Scientist: A proline on one strand of our target, the SsgA family sporulation/cell division regulator from Nocardioides, meets three aromatic rings of an 83-residue minibinder.

The target sequence is MPSHEQHQPGSPRPGKHLGDPMNMSGGGHTLSDVALDITVECMDDRGIRHEIDTVLGYRSSDPFAVAMTFVTADGNLVWTFGRDLLMRGTEKPTGEGDVHVAPAIGLSGRAMVSIELSSPDGHLVLLARSSDINDFLDRTAAIVAPGAESDFFDADLLISQVLSA

The binder starts as MLVEAINKNDELIEVEVDEEKFEKIKDDLIEKAKEEAEDADEDILEYLFLLKDDNDDSDYLRVFLFILTKNGPRYVDSRKLKL

Computed backbone of the complex, before any changes:
Amino acid sequence: MPSHEQHQPGSPRPGKHLGDPMNMSGGGHTLSDVALDITVECMDDRGIRHEIDTVLGYRSSDPFAVAMTFVTADGNLVWTFGRDLLMRGTEKPTGEGDVHVAPAIGLSGRAMVSIELSSPDGHLVLLARSSDINDFLDRTAAIVAPGAESDFFDADLLISQVLSA
Amino acid sequence: MLVEAINKNDELIEVEVDEEKFEKIKDDLIEKAKEEAEDADEDILEYLFLLKDDNDDSDYLRVFLFILTKNGPRYVDSRKLKL
Repeated sequence: MPSHEQHQPGSPRPGKHLGDPMNMSGGGHTLSDVALDITVECMDDRGIRHEIDTVLGYRSSDPFAVAMTFVTADGNLVWTFGRDLLMRGTEKPTGEGDVHVAPAIGLSGRAMVSIELSSPDGHLVLLARSSDINDFLDRTAAIVAPGAESDFFDADLLISQVLSA
Repeated sequence: MLVEAINKNDELIEVEVDEEKFEKIKDDLIEKAKEEAEDADEDILEYLFLLKDDNDDSDYLRVFLFILTKNGPRYVDSRKLKL
């Protein structure tokens, strides 16, 4: 068989999405195929540590992308970026656009994953437990194996959704 | 020799490794850290090694080196240590 070139329309663009309900409720499907509740840490300019309740989401209908939803008192903030970026970043520093993922170590020696998000509005470095990231990625791989994403992309379904608007 | 590693579930495990290969990997990583710190005029406070067994076949460990600096720990590099 000829070498299959991945038909990613480029990695999903990283970036902040201000509470877009259509991304969360498309097509009568209000939940991700994988939704994992985790806690991530960040440190502000004063060295104060903050914990942020976060949901990692994945849908086979958008098989190249993962979503991080930060649950805050003022509402939810969603970042979408490439699953491949997240997978590679657990092994070595990997960056694409506004998102950088790298192996990290906590002060207690715990294996962590650093996720750096940049936008015109700000810059945020998050630490997540490596085991939480691995658990999430394993769950997504059980639904859509890495390298098989094109098999789950349905151009006819996408066209149908556009035409029915 | 037996070394401690962390598997994909964040559990400590003991793994038998070739001592000569492991020591060479550590030396190479330390040398890289020293070169980078010298170029950046940075003080290394501590070397922090992390060994992970995240692959399904368990045919290698990934050896990470971080250095502790005044600004906290930072990634230097990693190597595969074949089992």

Colleague: That is target P103, met by binder F64, F66 and Y75. All structures here are computed, and each swap's effect is inferred from the predicted interface, not measured.

Scientist: Taking the starting binder as the parent sequence, does F66M improve predicted binding, or is it a liability?

Colleague: It's a severe liability. Binder F66, on strand 4, lies against target P103, A104 and I105, while methionine leaves the binder without a reliable placement. A flexible chain probably covers this patch less well than a flat ring.

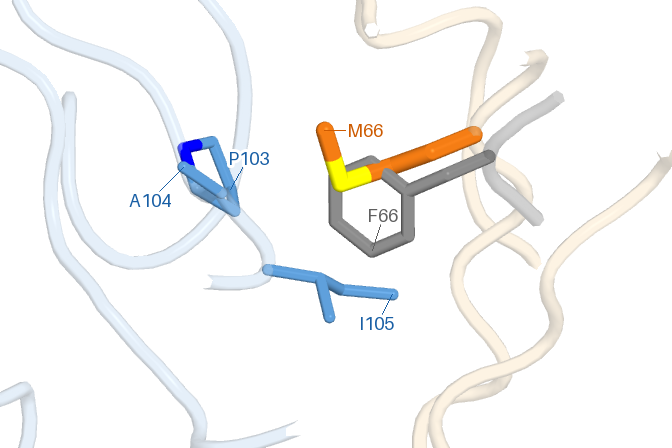
F66M is shown by target P103, A104 and I105, with the old side chain gray, the new one orange and target residues blue. Only one of the repeated predictions is pictured each time, with dashes for its possible hydrogen bonds; the text counts only contacts that most of the models share.

Scientist: Is Y75H predicted to strengthen or weaken binding?

Colleague: To weaken it. Binder Y75, on strand 5, rests on target P93 and P103, and with histidine the docking becomes uncertain. Prolines stack well against aromatic faces, so a smaller, more polar ring may struggle to span both.

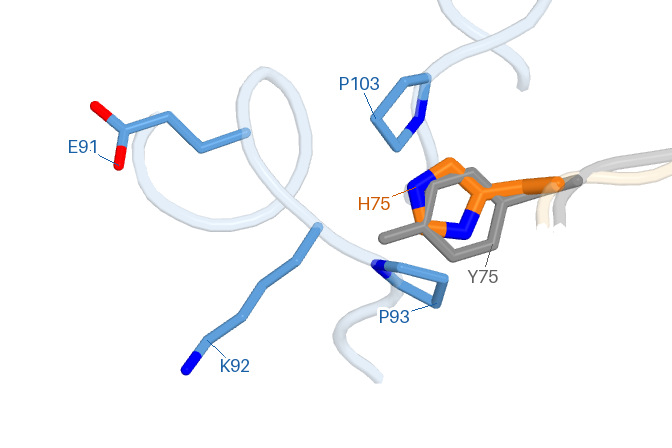
Y75H is shown with target E91, K92, P93 and P103.

Scientist: Does N9K weaken binding?

Colleague: No, it's predicted to strengthen it, and K9 joins the parent sequence. This binder loop residue only grazes target S131 before and after, so the contacts don't explain the gain.

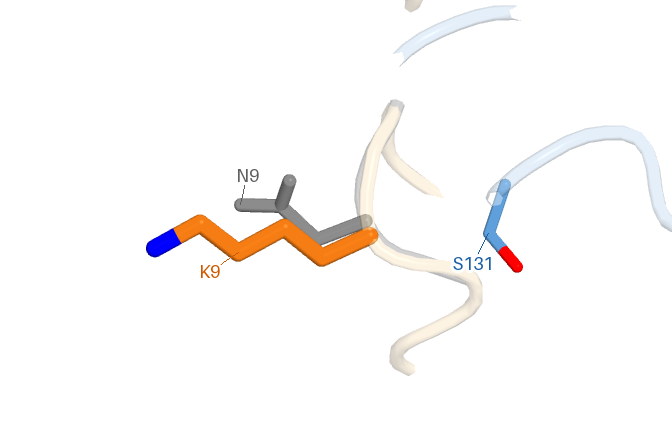
N9K appears beside target S131.

Scientist: Would K8R count as an affinity-maturing swap?

Colleague: Yes, predicted affinity rises, and R8 is carried forward. In this binder loop, either residue makes a backbone hydrogen bond with target N134, leans against it and forms a salt bridge to target D138. Arginine's broad charged group may hold that same arrangement more steadily.

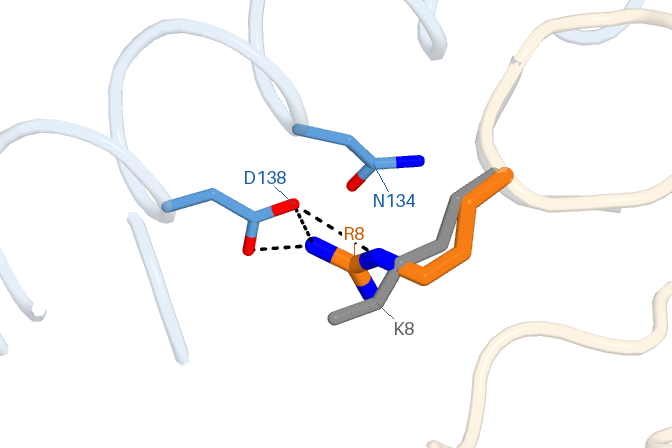
K8R is shown with target N134 and D138.

Scientist: Would the D41G design be preferred over the parent sequence?

Colleague: No, neither is predicted to bind better, so D41 stays. This binder loop position has no lasting contact with the target as either residue.

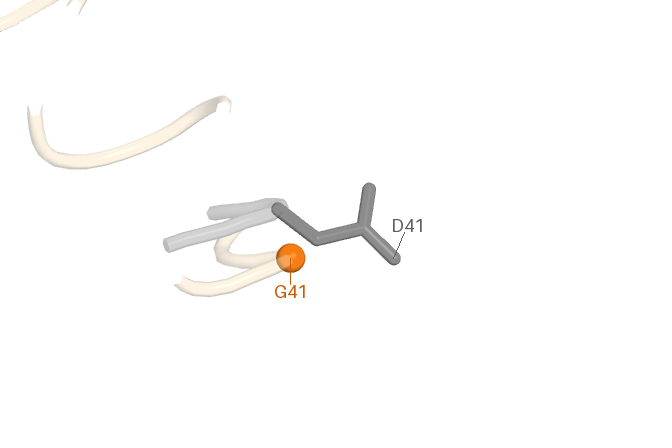
D41G is shown with no target residue near enough to draw.

Scientist: Is R8K+E31K an improvement or a liability?

Colleague: A predicted liability. Binder K8 keeps the bridge to target D138 but here loses the contacts with N134, while binder position 31, on helix 1, stays off the interface. Arginine's earlier gain points to the reversal as the cause, though E31K could contribute.

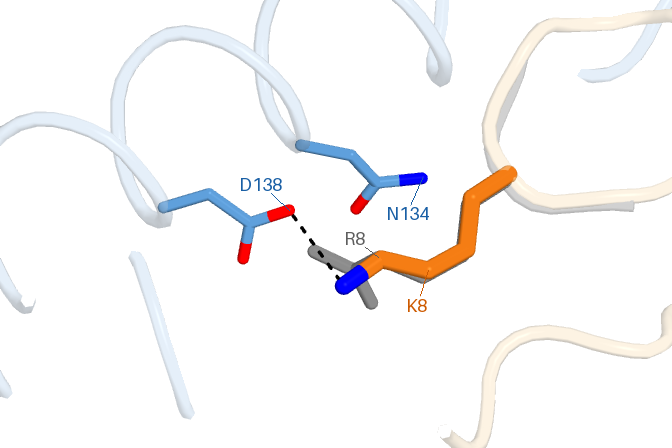
R8K appears with target N134 and D138.

Scientist: Should L12E strengthen or weaken binding?

Colleague: Neither; predicted binding stays about the same, and the parent sequence stands. On binder strand 2, neither residue steadily touches the target. Elsewhere, binder R62 stops packing against target E91, at no evident cost.

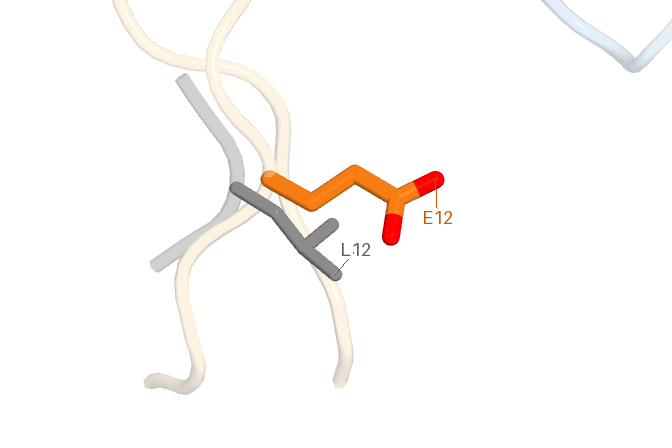
L12E is shown with no target residue within drawing range.

Scientist: Does R8E+F64M weaken binding?

Colleague: Yes, sharply, in the prediction. Binder R8 pairs with target D138, and binder F64, on strand 4, covers target P103; after the swaps, no dependable complex emerges. Glutamate could repel D138 and methionine removes a ring, but their effects can't be separated.

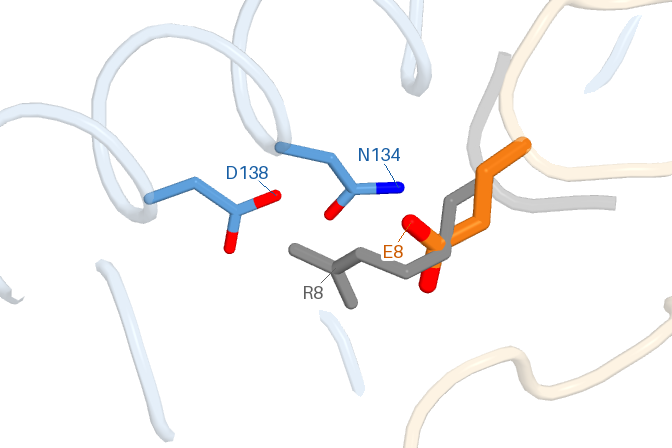
R8E is shown beside target N134 and D138.

Scientist: Would D10N mature affinity?

Colleague: No, it erodes predicted affinity. Binder D10, on strand 2, forms a salt bridge with target R110, whereas asparagine merely brushes target R110, A111 and S131. The two side chains are similar in size, so the lost charge is the likely cause.

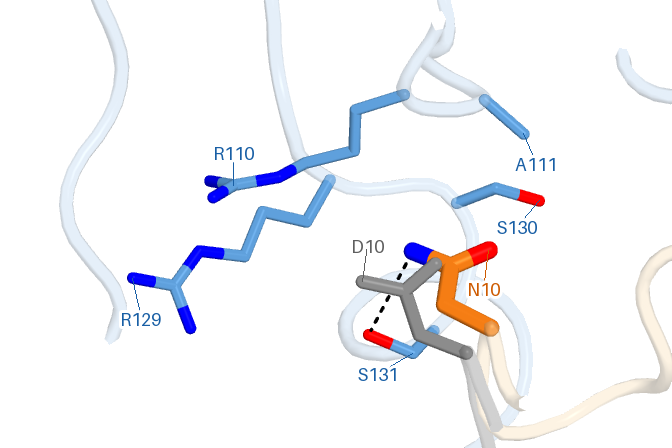
D10N is shown among target R110, A111, R129, S130 and S131.

Scientist: Would D54V+F66Q be preferred for engaging the target?

Colleague: No, the parent sequence is predicted to bind far better. Binder Q66 touches target I105 and hydrogen-bonds to its backbone, but gives up P103 and A104. Binder L50 gains contact with I105 as binder P73 loses it, and loop position 54 shifts from skimming target N134 to skimming E91. Losing the ring plausibly outweighs the new bond, though D54V may share the blame.

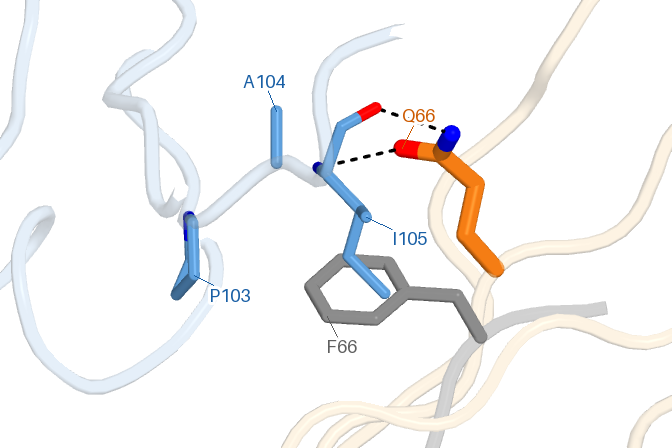
F66Q appears with target P103, A104 and I105.

Scientist: Does D54N help binding, or hurt it?

Colleague: Neither; it's neutral in the prediction and isn't kept. The binder loop loses its faint touch on target N134, and binder K52 no longer rests on target A111, apparently without penalty.

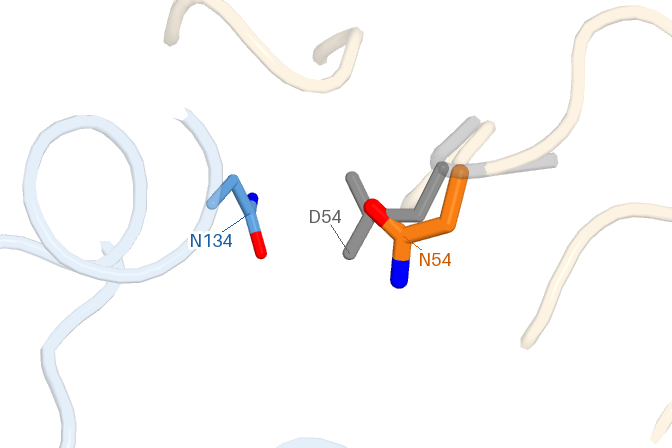
D54N is shown near target N134.

Scientist: Is F64R+P73V expected to strengthen or weaken binding?

Colleague: To weaken it. Binder position 64 trades packing on target P103 for a hydrogen bond to the backbone of target T90. On binder strand 5, V73 hardly reaches target I105, which binder L50 now contacts. The binder also loses hydrogen bonds from R8 to target N134 and from K52 to target S130, plus R62's packing on target E91. Neither swap can be singled out.

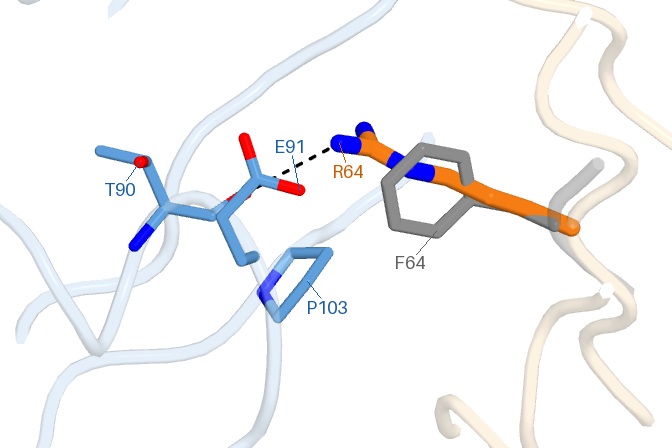
F64R is shown with target T90, E91 and P103.

Scientist: Does F66L weaken binding?

Colleague: Yes, predicted binding falls steeply. The ring's contacts with target P103, A104 and I105 give way to an unsettled docking. Since leucine and methionine both fare badly, being hydrophobic seems insufficient here without phenylalanine's size and shape.

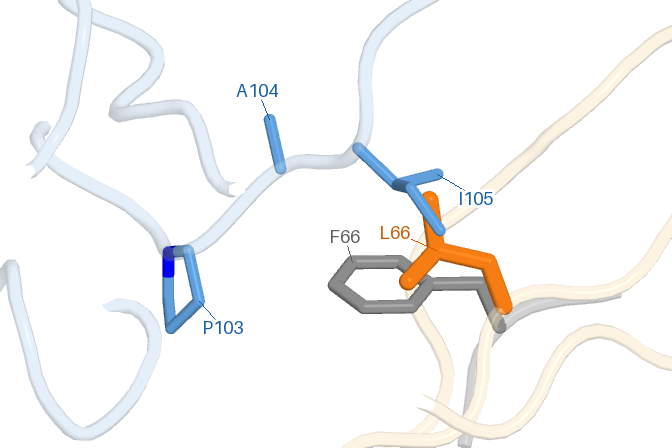
F66L, laid onto the earlier design's pose, is shown with target P103, A104 and I105.

Scientist: Would F64H be an affinity-maturing swap?

Colleague: No, it greatly erodes modelled affinity. Histidine still sits against target P103, but binder K52 leaves target A111 and S130 to hydrogen-bond with the backbone of T90. The more polar ring may change how the binder's sheet settles.

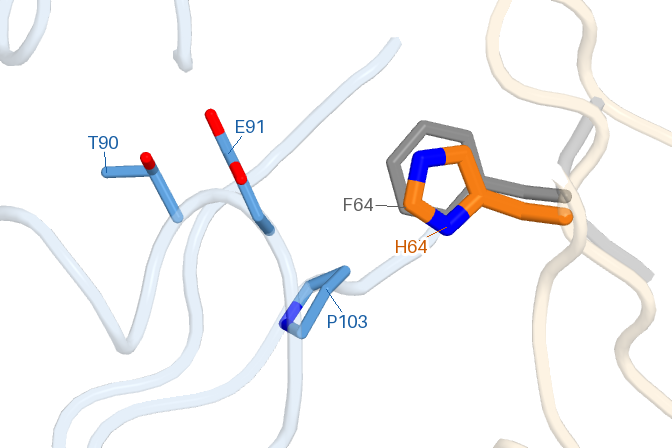
F64H appears beside target T90, E91 and P103.

Scientist: Would I6V+L12E be preferred over the parent sequence?

Colleague: Yes, it's predicted to bind better, and both swaps are kept. On binder strand 1, I6 grazes target G109 and A111, and V6 grazes only A111; position 12 still makes no stable contact. L12E alone is neutral, suggesting that I6V or the combination is responsible, but the contacts don't show why.

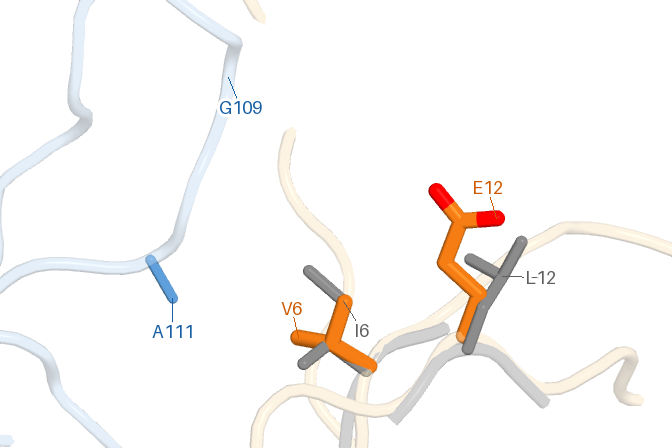
I6V+L12E is shown with target G109 and A111.

Scientist: Which design comes out best overall?

Colleague: The one carrying I6V+K8R+N9K+L12E, which has a confidently modelled interface and is predicted to bind far better than the start.

Its sequence is MLVEAVNRKDEEIEVEVDEEKFEKIKDDLIEKAKEEAEDADEDILEYLFLLKDDNDDSDYLRVFLFILTKNGPRYVDSRKLKL

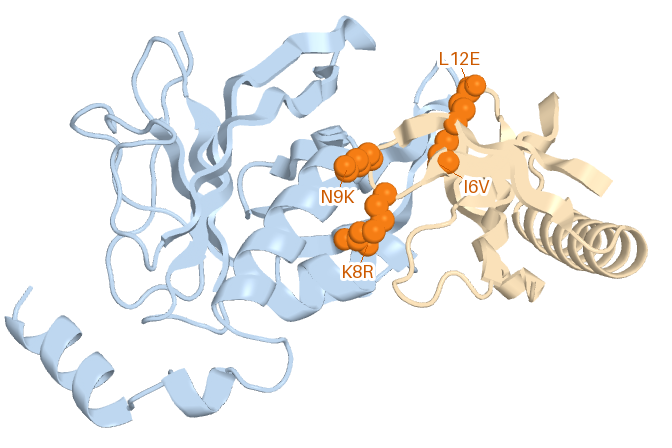
The whole final complex is shown with the target pale blue, the binder pale orange and side chains that differ from the start as orange spheres.

Scientist: So what does this target want from a binder?

Colleague: The predictions favor large aromatic rings around target P103: binder F64, F66 reaching along A104 and I105, and Y75 extending to P93. Nonpolar support comes from binder L48 and P73 on target I105, and binder L50 on target A111.

Around that core, they favor complementary polar partners: binder R8 at target N134 and D138, binder R62 at target E91, and binder K52 at target S130. Aspartate is preferred to asparagine at binder position 10, although its bridge to target R110 isn't among the final design's main contacts. Binder V6, K9 and E12 come with predicted gains that their contacts leave unexplained.

The predictions argue against replacing the rings with aliphatic or more polar side chains, even when a hydrogen bond is gained, and against giving up the arginine at binder position 8.